Substitutions in a minibinder against a DUF7659 family protein

The target is a DUF7659 family protein from Staphylococcus pseudintermedius.

Target sequence: MENTKTYTEFKEEQRQKFEALPIQYFLSENIETICKKMEVASPKDLIKIGGFGVMKKSDKYLINNYLLDKQKEFQKLMQSDEFALNAFKYELANHEFVITYDYEDALDALELEYSELDSRLLNLLKKAKEQYLKEFDEYSY

Starting binder sequence: MTKEDVYYLLRRVVEAVREERPDYDNEEILELLEEAADEWDESDIDSGEYDFPDEEVFAIAKRVLNE

All structures and outcomes here are computed predictions, and none has been tested by experiment.

Problem: The starting binder is the first template, the best design so far. State how substituting E to F at position 4, L to M at 32 and E to R at 49 alters its interaction with the target.

Solution: The predicted interaction is diminished. The glutamates form salt bridges with target K11 and K60, and both are lost. Binder F4 rests against K11 instead, while M32 stays peripheral. Losing the charge pairs probably outweighs the added packing.

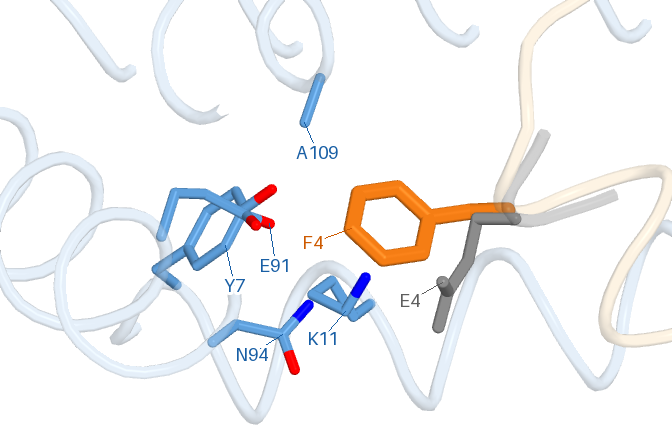
E to F at position 4 near target K11, E91 and A109, with the old side chain gray, the new one orange and target residues blue. Here and below, any dashes link polar atoms that lie close in one sampled model; only those that persist from model to model count as bonds in the text.

Problem: What do D to E at position 5, V to R at 6, L to E at 9 and S to L at 47 do to the strength of the complex?

Solution: They are predicted to weaken it. Binder E5 keeps the aspartate's contacts. Binder E9 gains hydrogen bonds to the backbone of target G51 and F52, but these may not repay the cost of burying a charge where leucine lay against target G50.

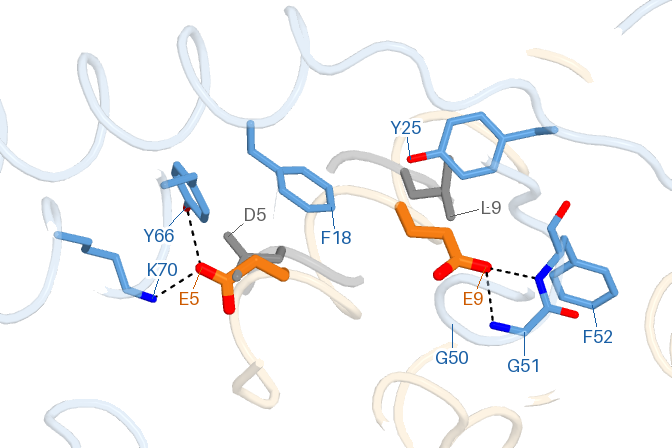
L to E at position 9 and D to E at 5, with target G51, F52 and K70.

Problem: Is the binder worse than the template after M to F at position 1, T to N at 2, D to Y at 5 and V to F at 13?

Solution: No, it is expected to bind about the same. Binder Y5 gives up the salt bridge to target K70 and the hydrogen bond to Y66, but lies against both residues and L67. Binder F1 reaches target I63, so extra nonpolar contact may compensate. The template stays.

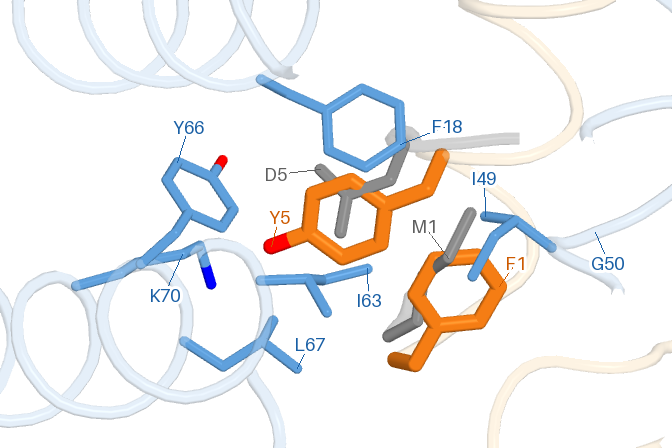
D to Y at position 5 and M to F at 1, with target F18, I63 and Y66.

Problem: State whether D to E at position 5, Y to E at 8, V to L at 17 and I to P at 45 are together favourable or unfavourable for binding.

Solution: Unfavourable, as modelled. Binder I45 nestles among target I31, L46, I47, K48 and V54, whereas proline makes no lasting contact. Binder E8 also sits near the like charge of target E19. Either could contribute.

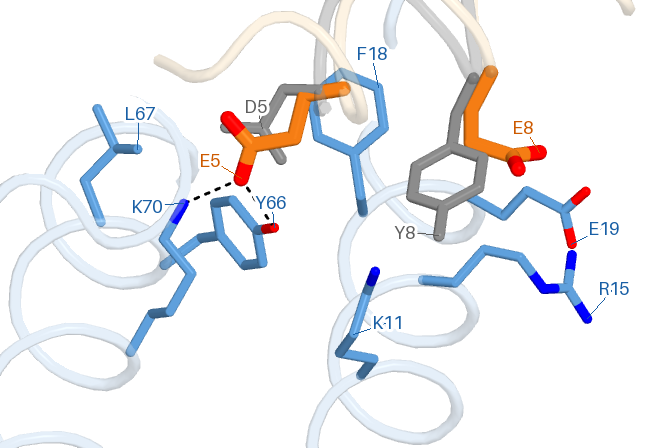
D to E at position 5 and Y to E at 8, with target R15, E19 and K70.

Problem: Does binding survive L to F at position 32, E to P at 39, D to N at 44 and D to S at 46 intact?

Solution: No, predicted binding weakens. Binder S46 still pairs with the target backbone but cannot make the aspartate's salt bridges to target K44 and K57. Proline may also strain the binder's second helix.

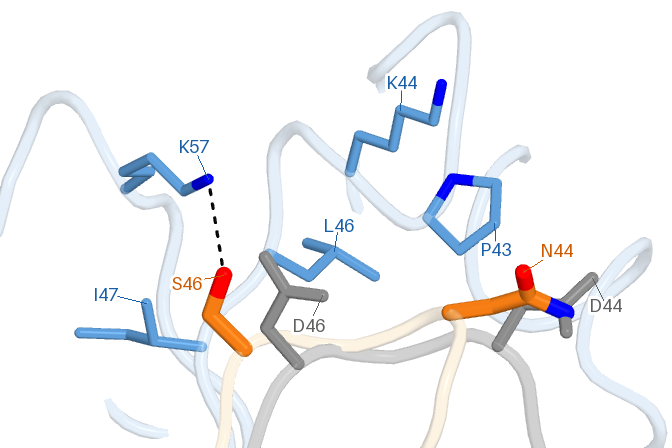
D to S at position 46 and D to N at 44, with target P43, K44 and K57.

Problem: Would T to S at position 2, W to Y at 40 and D to G at 44 be a gain or a loss for binding?

Solution: A predicted gain, and this variant becomes the template. Binder Y40, in the second helix, keeps tryptophan's packing against target K48, F52 and V54. It hydrogen bonds to the target backbone at F52 as well as F26, though a bond to K48 goes. Binder S2 bonds to target K70, while binder G44 largely withdraws. Tyrosine may fit better, but no variant isolates it.

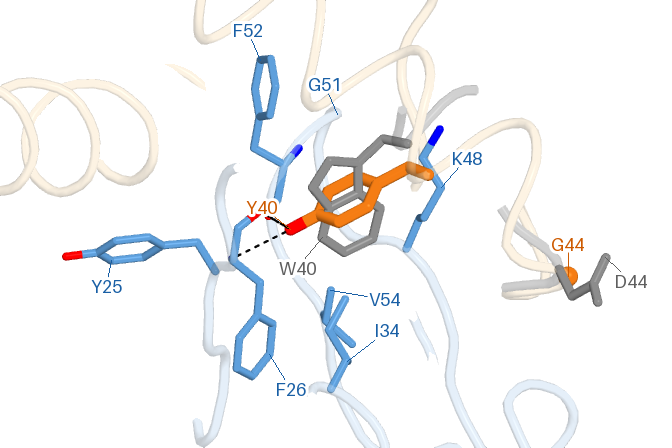
W to Y at position 40 and D to G at 44, with target F26, K48 and F52.

Problem: State how M to Y at position 1, S to G at 2, R to T at 12 and A to I at 37 alter the interaction.

Solution: The computed interaction is greatly diminished. Position 1 loses target F18 and I49, position 2 loses its bond to target K70, and binder T12 only grazes target E19. The bulkier binder I37 may crowd target F52, which loses contact with binder F58.

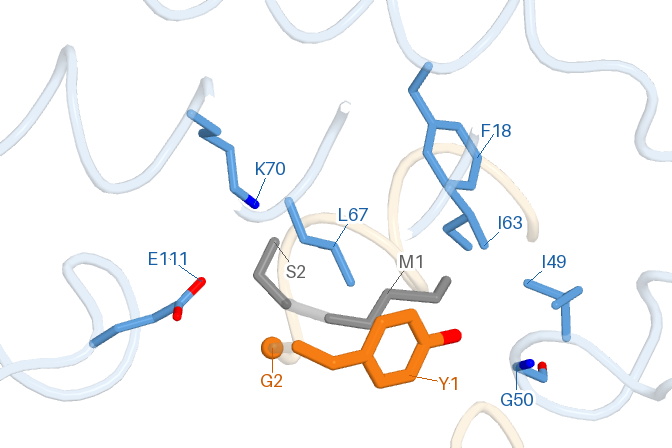
M to Y at position 1 and S to G at 2, with target I49, K70 and E111.

Problem: What do K to Y at position 3, V to E at 13, I to T at 45 and S to W at 47 do to the strength of the complex?

Solution: They weaken it sharply in the prediction. Binder T45 holds only target L46 and I47, letting go of I31, K48 and V54. Binder E13 puts a charge against the rings of target Y25 and F52, probably at a cost, and position 3 loses its salt bridge to target D108.

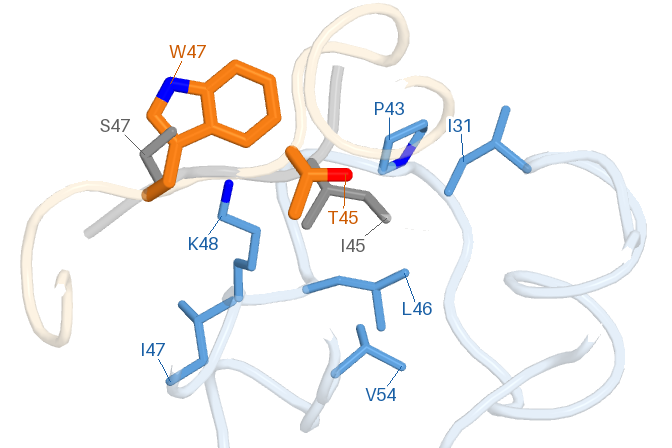
I to T at position 45 and S to W at 47, with target I31, K48 and V54.

Problem: Is the binder worse than the template after D to E at position 5, V to A at 6, Y to W at 8 and S to P at 47?

Solution: No, it is predicted to bind better and becomes the template. In the binder's first helix, W8 covers target Q14 as well as the R15 and F18 that tyrosine reached. Binder E5 keeps the same partners, and A6 and P47 remain marginal. The broader ring plausibly helps, though its share is unknown.

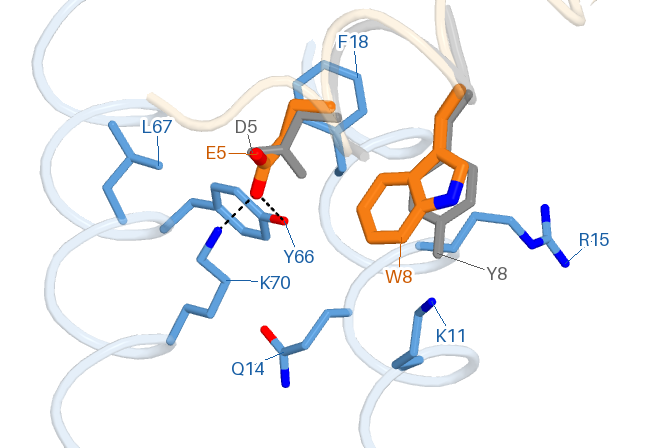
Y to W at position 8 and D to E at 5, with target Q14, R15 and F18.

Problem: State whether E to I at position 5, P to F at 47 and D to Q at 51 are favourable or unfavourable for binding.

Solution: Strongly unfavourable, by prediction. Binder I5 loses target Y66 and K70, and binder Q51 cannot form the salt bridge to target K48. Binder M1 and S2 also lose their packing, so little seems to offset the missing acids.

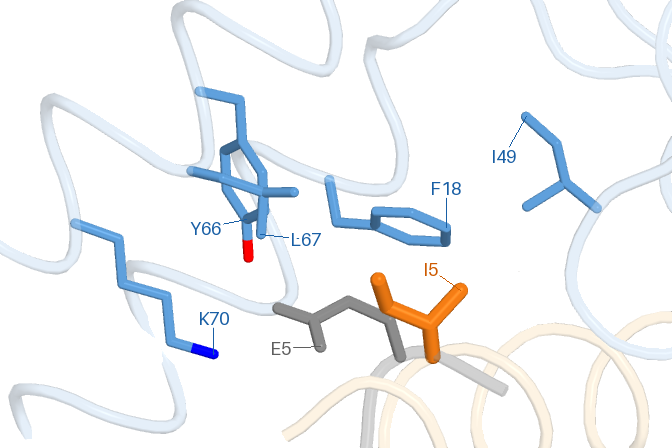
E to I at position 5, with target F18, Y66 and K70.

Problem: Does binding survive A to T at position 37, Y to K at 40, E to Y at 49 and D to Q at 51 intact?

Solution: No, it is expected to weaken. Binder positions 36, 37 and 40 all loosen from target F52, and salt bridges to target K60 and K48 disappear. Lysine seems a poor replacement for the flat tyrosine ring.

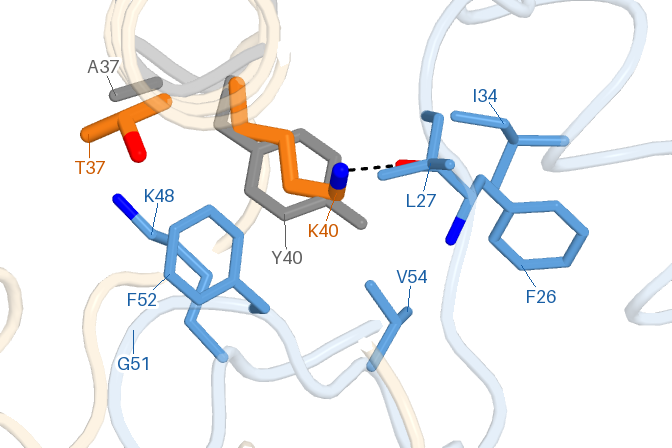
Y to K at position 40 and A to T at 37, with target K48, F52 and V54.

Problem: Would E to L at position 5, A to L at 6, E to Y at 49 and V to Q at 57 be a gain or a loss for binding?

Solution: A computed loss. Salt bridges to target K70 and K60 go, as does valine's packing against target G51 and F52. New hydrogen bonds, from binder Y49 to target N64 and binder Q57 to target G51, apparently fall short of replacing them.

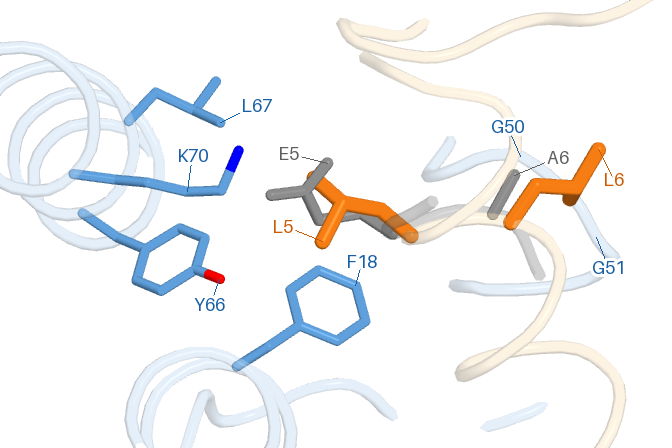
E to L at position 5 and A to L at 6, with target F18, G50 and K70.

Problem: State how L to I at position 9, L to F at 10, R to N at 12 and A to V at 36 alter the interaction.

Solution: The predicted interaction is severely diminished. The variant cannot be placed reliably on the target, so its contacts offer no explanation. In the template, L10 and A36 both meet target F52, where larger side chains might not fit.

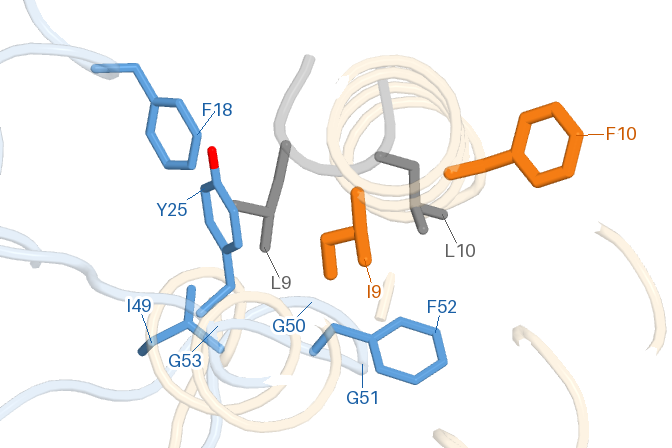
L to F at position 10 and L to I at 9, laid onto the template's pose, with target Y25, G50 and F52.

Problem: What do E to N at position 5, L to N at 9, V to R at 13 and E to F at 49 do to the strength of the complex?

Solution: The modelled complex is much weaker. Binder N9 and R13 find hydrogen bonds, but bring polar groups to a patch around target Y25 that appears to prefer hydrocarbon. The salt bridges to target K70 and K60 also vanish.

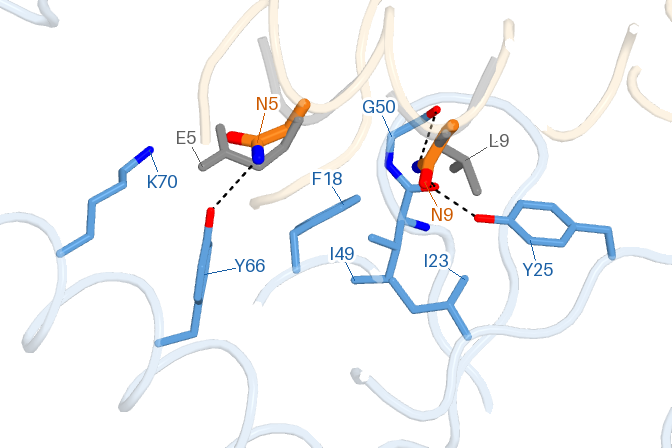
L to N at position 9 and E to N at 5, with target Y25, Y66 and K70.

Problem: Is the binder worse than the template after E to R at position 4, L to D at 9, L to F at 10 and V to P at 17?

Solution: Yes, it is predicted to bind far worse. Binder R4 loses the salt bridge to target K11 and approaches the positive K70. Binder D9 sets a charge against target F18 and Y25, and binder F10 leaves target F52. Proline may additionally disturb the first helix.

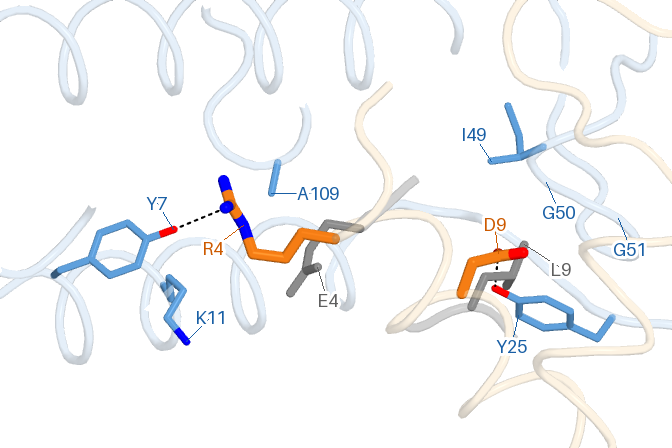
L to D at position 9 and E to R at 4, with target Y7, K11 and Y25.

Problem: State whether L to V at position 9, R to K at 11, E to A at 39 and D to M at 54 are favourable or unfavourable for binding.

Solution: Neither; the prediction looks neutral, and the template stays. Binder V9 keeps target Y25 and G50 and adds F18, suggesting that a smaller nonpolar residue can serve. The other replaced residues have little contact to lose.

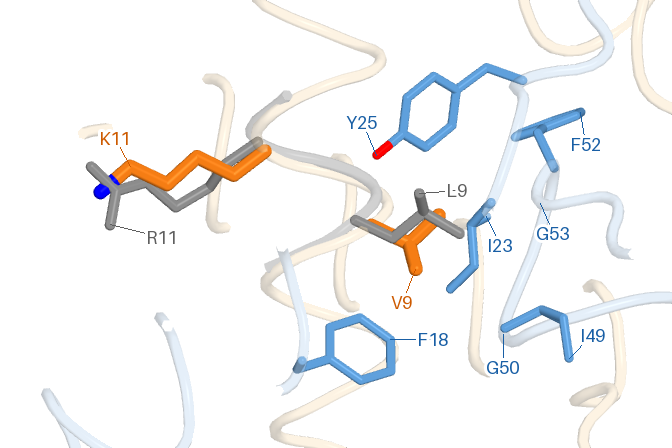
L to V at position 9 and R to K at 11, with target F18, Y25 and G50.

Problem: Does binding survive E to A at position 5, R to M at 21, D to P at 46 and D to E at 51 intact?

Solution: No, computed binding weakens. Binder P46, lacking both an amide hydrogen and a charge, loses the backbone bonds to target L46 and K48 and the salt bridge to K57. Binder A5 and E51 lose bridges to target K70 and K48, probably adding to the cost.

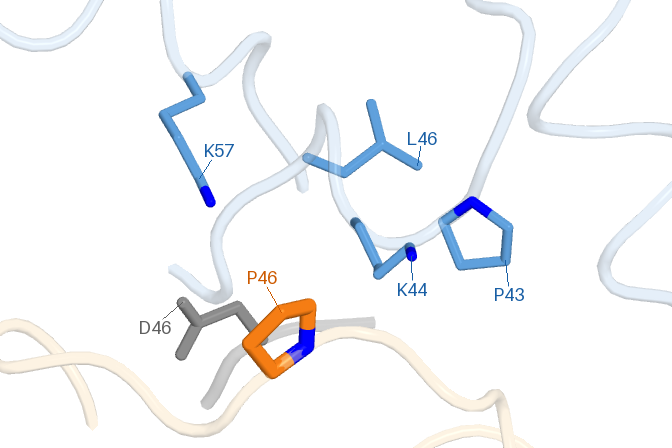
D to P at position 46, with target K44, L46 and K57.

Problem: Would E to D at position 5, A to V at 6, W to R at 8 and Y to L at 40 be a gain or a loss for binding?

Solution: A predicted loss. Positions 5 and 6 keep their contacts, pointing suspicion elsewhere. Binder R8 brings positive charge near target K11 and K70, while binder L40 touches only target F52 and lacks tyrosine's hydrogen bonds.

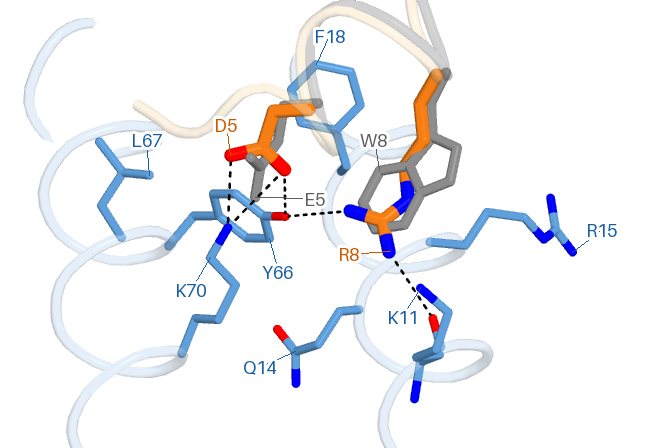
W to R at position 8 and E to D at 5, with target K11, R15 and K70.

The best design carries T to S at position 2, D to E at 5, V to A at 6, Y to W at 8, W to Y at 40, D to G at 44 and S to P at 47. It is predicted to bind far better than the starting binder, with a confidently modelled interface.

Final binder sequence: MSKEEAYWLLRRVVEAVREERPDYDNEEILELLEEAADEYDESGIDPGEYDFPDEEVFAIAKRVLNE

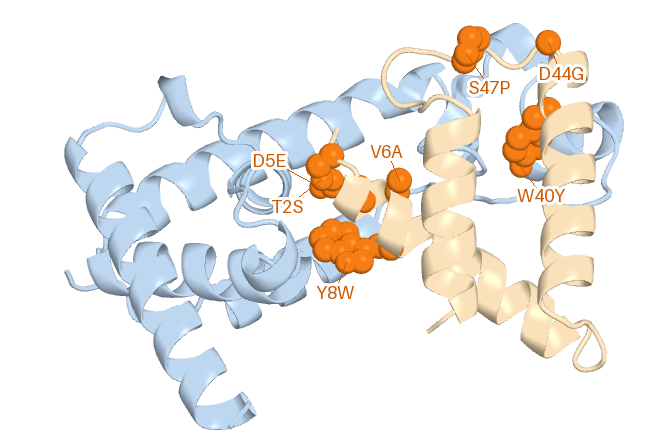
The whole final complex, with the target pale blue, the binder pale orange and side chains that differ from the start as orange spheres.

The predictions favour a nonpolar centre ringed by acids, although every substitution is judged in company with others. Binder L9, L10, V13, L33, A36, A37 and V57 cover the target around Y25, L27 and F52. Aromatic rings suit binder positions 8 and 40. In the binder's loop, I45 supplies hydrophobic bulk, while D46 and the never-varied Y50 pair with the target backbone. Acids at binder positions 4, 5, 46, 49 and 51 meet target K11, K70, K57, K60 and K48 respectively, though tyrosine appears tolerable at 5.

The predictions disfavour polar or charged residues at binder positions 9 and 13, either charge at 8, proline at 45 or 46, removing several acids at once and, more tentatively, added bulk at 10, 36 or 37.